Variants of a minibinder against an ABM domain-containing protein

The target is an ABM domain-containing protein: MEKKTIVARAEVLPGKEQEFISKAEPLIQGTRAEEGNISYNLYQNPSNPTAFIFYEEYKDQNAISVHAASAHFQAFGKAIEGLLASELVIESF

The starting binder is: PKRIVFFAGGNQALYFLAAAIYLLLRAYPTEEARAVAEAHRRFMREVRRRGGPSEEERERHVERVQRRMQEIIRRAQQ

This is the structural model for those sequences.
């Protein structure tokens, strides 16, 4: 139906950037394998390397719920415990 | 724009679960999905009163809720 865009903003503790990137790899690969995922990319701000954005595109709202209920999504949440400096912010467009 | 804000102060798995439940409700605003949300809120209140869950207790709760969400989605797709 109508494509959905998600922007998830993460601020990582100084010195934890590479661990965060490593922990994100299974999430990225798993998400890109989802039938309803159009794209899934992690970007790091080059002038503020603790700031990251996931830019995500899905076919519809159901695809987002499938992603959120996935094993790789939940595993990522556990894997990054202790790596975040502040609130995780998710915006849907 | 619709905005979801989750602060992750040490139990990120539980907050990620809350985010997943919110997104489930956006797709499937059903009594069953609301029951899942209530169960998670109840768990959070109960463990906070005790100073937090054990690791095993947390893992079992996350797995149980995740299975319920996946079942709701699966049935809706049939």

All structures and binding effects described here are computed, not measured.

The first mutant carries Leu17Tyr, in the binder's first helix, where the leucine only grazes target Gln74. The edit seems to diminish predicted affinity sharply, and the starting design remains the incumbent. The mutant cannot be placed on the target with any confidence, so there are no new contacts to inspect. Possibly the position has no room for a tyrosine ring.

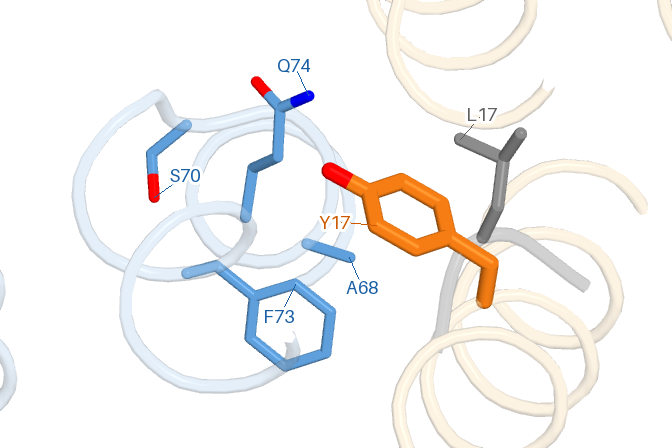
Leu17Tyr, with the old side chain in gray, the new one in orange, and target Ala68, Ser70, Phe73 and Gln74 in blue. Only one of the repeated predictions is pictured each time, with dashes for its possible hydrogen bonds; a bond that most other predictions lack is treated as absent in the text.

In Pro1Ala + Phe16Leu, the original proline rests on target Phe93, while the phenylalanine, in the first helix, lies against target Phe73, Phe76, Gly77, Ile80 and Leu88. After these edits, the binder is predicted to show rough parity in affinity with the incumbent, and neither is kept. Ala1 still meets target Phe93, Leu16 reaches only target Phe73 and Gly77, and binder Arg58 loses its salt bridge to target Glu81. A smaller hydrophobe apparently covers enough of this patch.

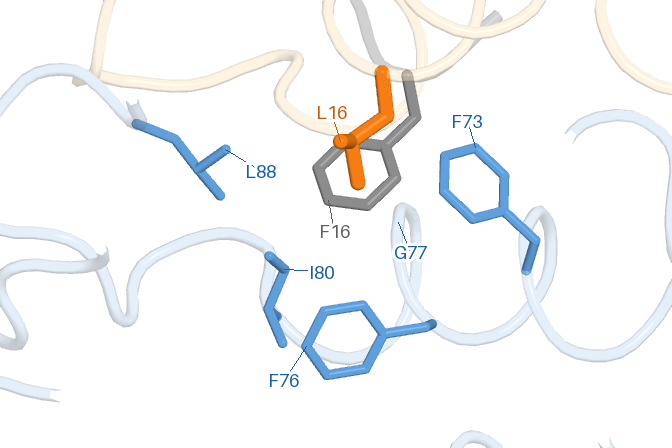
Phe16Leu beside target Phe73, Phe76, Gly77, Ile80 and Leu88.

Phe6Leu + Gln66Arg alters the binder's strand, where Phe6 pairs backbone to backbone with target Leu88, and its third helix, where Gln66 hydrogen-bonds to the backbone of target Ala69 and Ser70 and touches Gln74. With these edits, modelled binding would probably be improved, and the mutant becomes the incumbent. Leu6 keeps the pairing and now packs against target Leu88, which binder Phe16 stops touching. Arg66 keeps the bond to target Ala69 and lies along Ala69, Ala71 and Gln74. Closer packing at either site could be responsible.

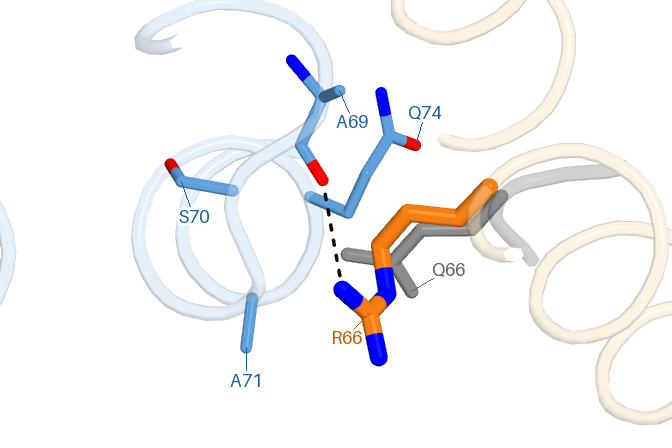
Gln66Arg with target Ala69, Ser70, Ala71 and Gln74.

Phe16Glu replaces the ring that covers target Phe73, Phe76, Gly77 and Ile80. Swap in the glutamate and the design ends up a far weaker predicted binder, with no reliable placement on the target, so Phe16 stays. Since leucine is tolerated here, the likely cost is burying a charge against a nonpolar surface, more than losing the ring.

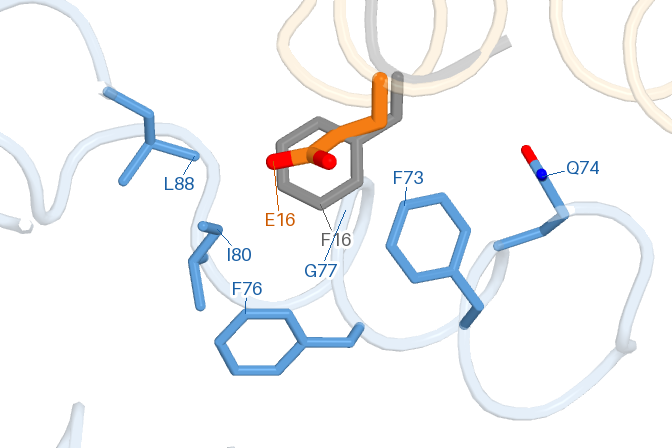
Phe16Glu among target Phe73, Gln74, Phe76, Gly77, Ile80 and Leu88.

Leu6Trp enlarges the strand residue that both pairs with and packs against target Leu88. It seems to diminish computed affinity and is set aside. Trp6 only brushes target Glu87 and Leu88, and the backbone hydrogen bond is gone. The indole may be too bulky to let the strands sit together.

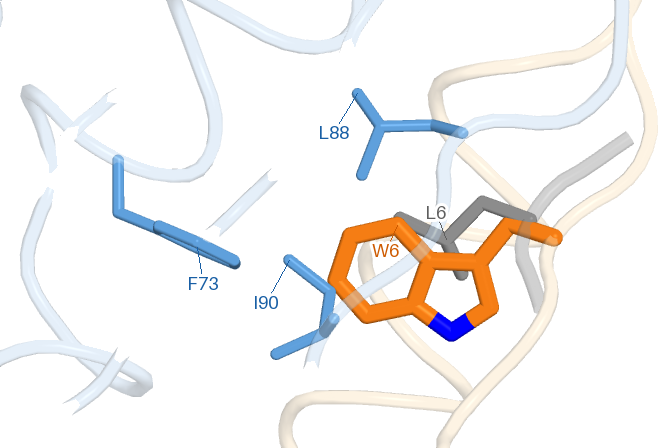
Leu6Trp near target Phe73, Leu88 and Ile90.

Glu59Asp shortens a third-helix side chain that forms a salt bridge with target Lys78. After this edit, the binder is expected to show a gain in affinity over the incumbent, which it replaces. Asp59 makes the same bridge, and binder Arg58 now sits near the like charge of target Lys78. A shorter acid may give up less freedom on pairing, but the contacts do not really explain the gain.

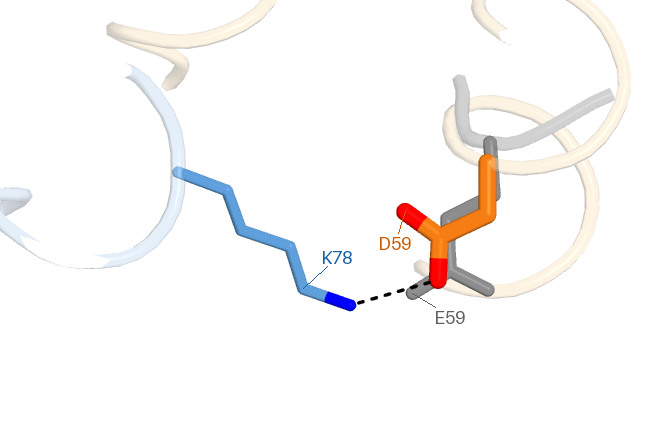
Glu59Asp opposite target Lys78.

Tyr28Phe + Ile73Val changes a loop tyrosine that hydrogen-bonds to target Asn62 and a third-helix isoleucine that leans on target Ser65 and Val66. Were both edits made, predicted binding would be badly compromised, so the incumbent stands. Phe28 touches target Asn62 and Ser65 without the hydrogen bond, and Val73 reaches only Ser65. A new backbone hydrogen bond from binder Leu23 to target Ser65 evidently does not compensate. The missing hydroxyl, the missing methyl group or both could be to blame.

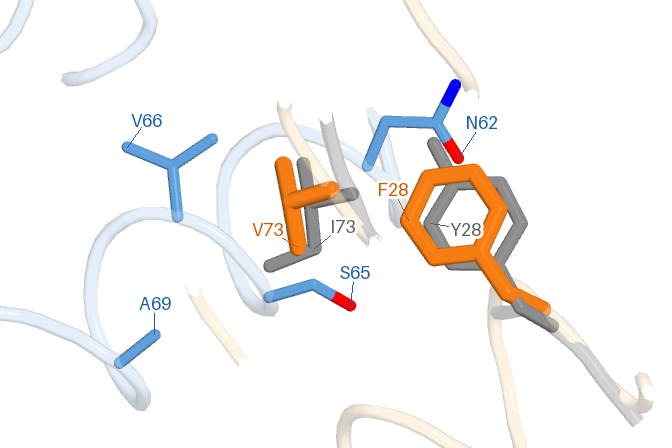
Tyr28Phe + Ile73Val with target Asn62, Ser65, Val66 and Ala69.

Glu55Tyr sits in the third helix, where the glutamate makes only glancing contact with target Lys78. Put in the tyrosine and the design is predicted to bind much like the incumbent, so the edit is not adopted. Tyr55 finds no lasting partner, though binder Gln70 gains a hydrogen bond to the backbone of target Ala69. The position looks peripheral to the interface.

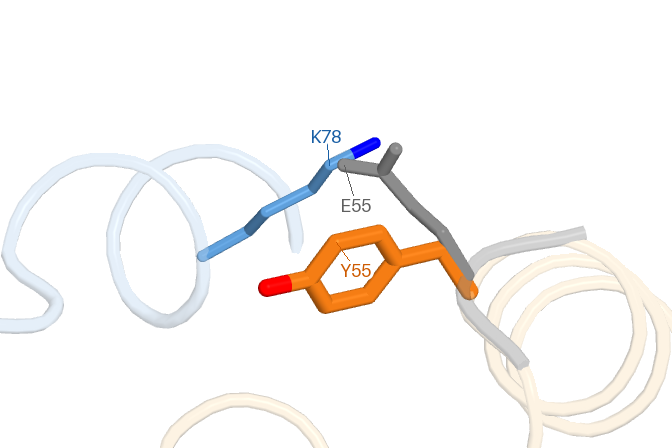
Glu55Tyr and target Lys78.

Arg3Gly removes a strand side chain that, in the incumbent, lies against target Glu91 and forms a salt bridge with it. The edit seems to diminish modelled affinity greatly and is dropped. Gly3 hardly reaches target Ile90 and Glu91, and the bridge from binder Arg58 to target Glu81 also goes. Besides removing a charge pair, glycine probably loosens the strand.

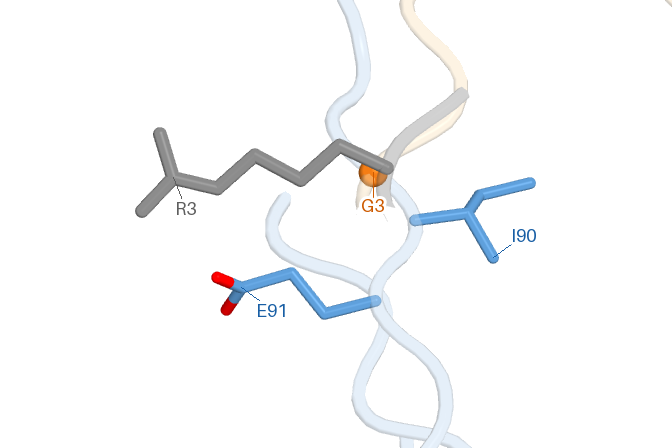
Arg3Gly next to target Ile90 and Glu91.

Leu6Tyr + Arg66Val replaces the leucine paired with target Leu88 and the arginine that spans target Ala69, Ala71 and Gln74. After these edits, the binder shows a large predicted loss in affinity relative to the incumbent, which stays. Tyr6 retains the leucine's contacts, but Val66 keeps only target Gln74 and makes no hydrogen bond. Elsewhere, binder Arg3 and Arg58 lose their salt bridges and Leu17 leaves target Gln74, while binder Phe16 and Gln70 pick up target Leu88 and Ala69, respectively. Valine is short and a poor helix former, and tyrosine may shift the strand, but their effects cannot be separated.

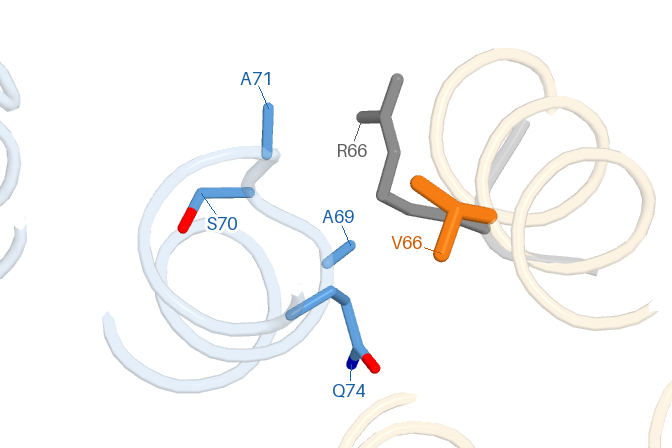
Arg66Val with target Ala69, Ser70, Ala71 and Gln74.

Phe7Pro falls in the loop just after the binder's strand, where the phenylalanine rests on target Glu87. With this edit, computed binding would be greatly improved, and the mutant takes over as incumbent. Pro7 itself scarcely touches target Glu87. However, binder Ala8 now packs against target Leu84 and binder Gln70 bonds to the backbone of target Ala69, while binder Asn11 gives up a backbone hydrogen bond to target Glu81. Proline restricts the backbone, so it may hold the loop in a shape that suits the target.

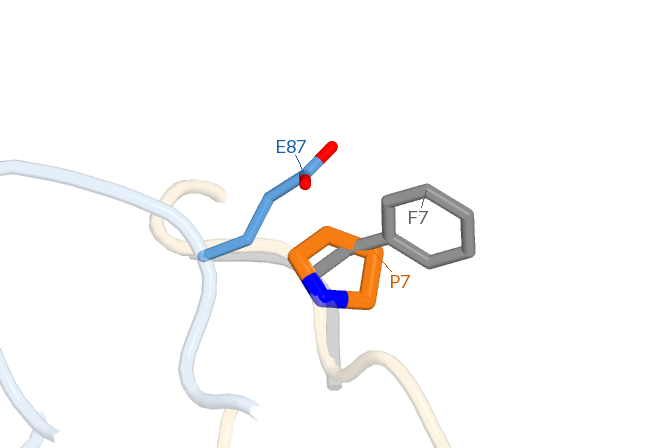
Phe7Pro beside target Glu87.

Glu55Tyr comes up again in the new incumbent, where the glutamate still just skims target Lys78. Swap it in and the design ends up with about the same expected affinity, so Glu55 remains. Tyr55 again has no stable contact with the target, consistent with a position that contributes little.

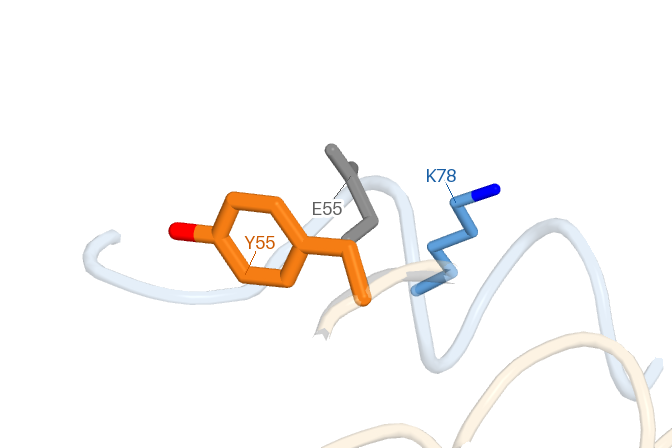
Glu55Tyr near target Lys78.

Ala8Asn changes the loop alanine that sits against target Leu84 and Ser86. It seems to leave predicted affinity intact and is not carried forward. Asn8 keeps both contacts and hydrogen-bonds to the backbone of target Leu84. Binder Leu6 also reaches target Ile90, and binder Gln12 gains a backbone hydrogen bond to target Glu81. The new polar bonds may only repay the cost of shedding water.

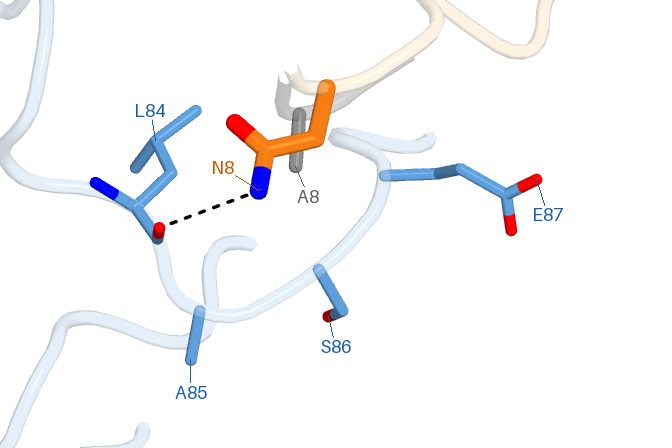
Ala8Asn along target Leu84, Ala85, Ser86 and Glu87.

Gln12Arg puts a positive charge in the first helix, where the glutamine lies against target Glu81. After this edit, the binder is predicted to lose affinity relative to the incumbent, so Gln12 stays. Arg12 touches target Glu81 and makes a backbone hydrogen bond to it, but no salt bridge. Binder Phe16 regains target Leu88, while binder Ala8 loses target Leu84, which suggests that the longer side chain disturbs the neighbouring loop.

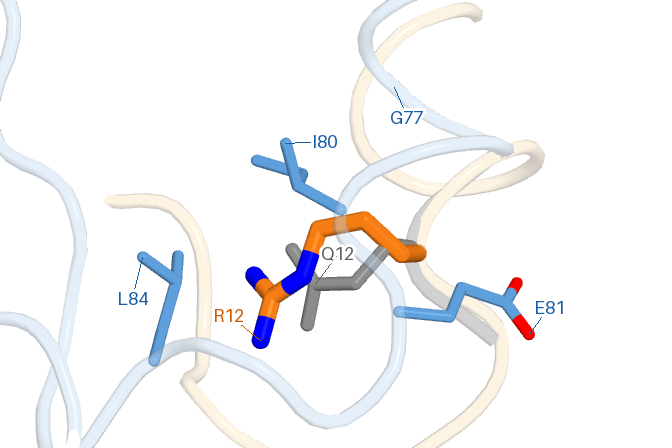
Gln12Arg with target Gly77, Ile80, Glu81 and Leu84.

Leu6Glu + Asp59Leu exchanges the leucine on target Leu88 and the aspartate bridged to target Lys78. If both edits were made, modelled binding would be severely compromised, and neither is kept. Glu6 loses the strand pairing and only grazes target Glu87, while Leu59 touches target Lys78 with no charge to offer. Binder Arg3 loses its bridge and Ala8 its packing, as binder Gln12 meets target Leu84 and binder Tyr15 meets target Leu88. This looks like a strand displaced by a charge in a nonpolar site, though the lost aspartate may matter too.

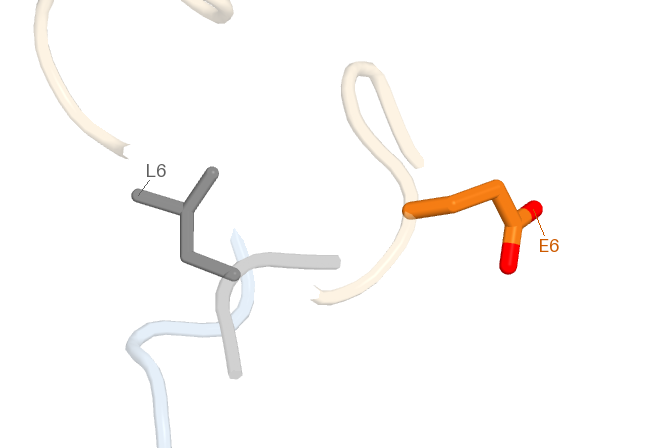
Leu6Glu, with the old binder laid onto the new pose and no target residue close enough to draw.

Leu6Val + Ala27Gly trims that same strand leucine on target Leu88, along with a first-helix alanine that touches target Gln61. Swap these in and the design ends up a much weaker predicted binder, leaving the incumbent in place. Neither new residue holds a contact with the target. Binder Arg3, Leu17 and Arg26 also lose their respective interactions with target Glu91 (the salt bridge), Gln74 and Gln61. Valine may lack the reach of leucine, and glycine may fray the helix, but neither edit is tested alone.

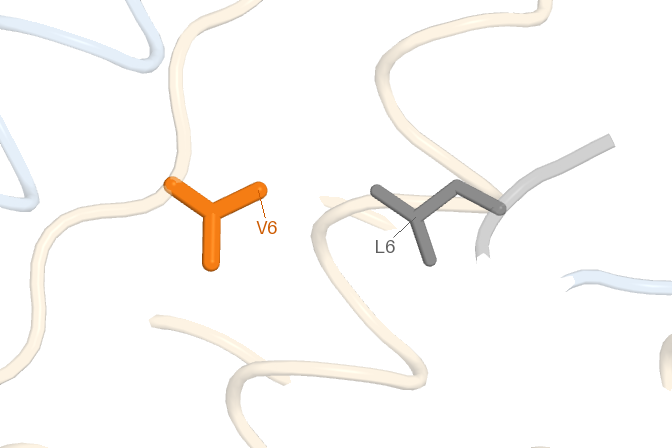
Leu6Val, with the old binder superimposed on the new pose and no target residue near enough to show.

The best design overall carries Phe6Leu + Phe7Pro + Glu59Asp + Gln66Arg and is predicted, with a confidently modelled interface, to bind far better than the start: PKRIVLPAGGNQALYFLAAAIYLLLRAYPTEEARAVAEAHRRFMREVRRRGGPSEEERDRHVERVRRRMQEIIRRAQQ

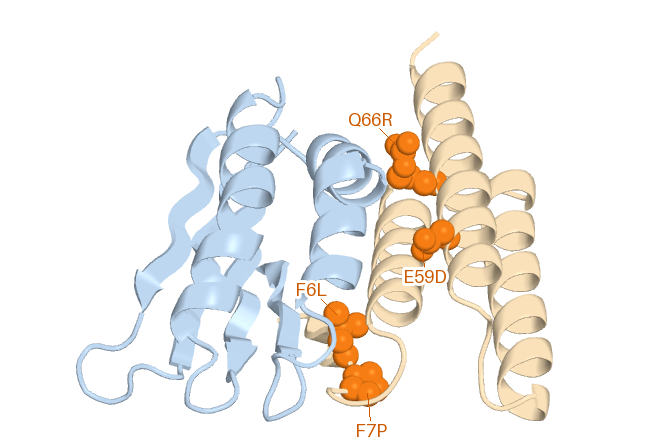
The final complex, with the target in pale blue, the binder in pale orange and the side chains that differ from the start as orange spheres.

The predictions favor a binder that pairs a strand with the target's own, through the backbones of binder Lys2, Ile4 and Leu6 and target Ser92, Ile90 and Leu88. That strand does best with arginine at position 3, facing target Glu91, leucine at 6, and proline just beyond it at 7. Tryptophan at 6 is disfavored, and mutants with tyrosine, glutamate or valine there fare poorly too, although each carries a second edit.

Against the target's helices, the predictions favor a hydrophobe, phenylalanine or leucine, at binder position 16 over target Phe73, and aspartate at 59 facing target Lys78. Binder Arg66, Ala27, Tyr28 and Ile73 are worth keeping, though the evidence comes only from paired edits. Binder positions 1, 8 and 55 accept the changes tried. The things to avoid are an acid at 16, glycine at 3, a bulky ring at 17, and arginine at 12, where a nearby target acid does not yield a salt bridge.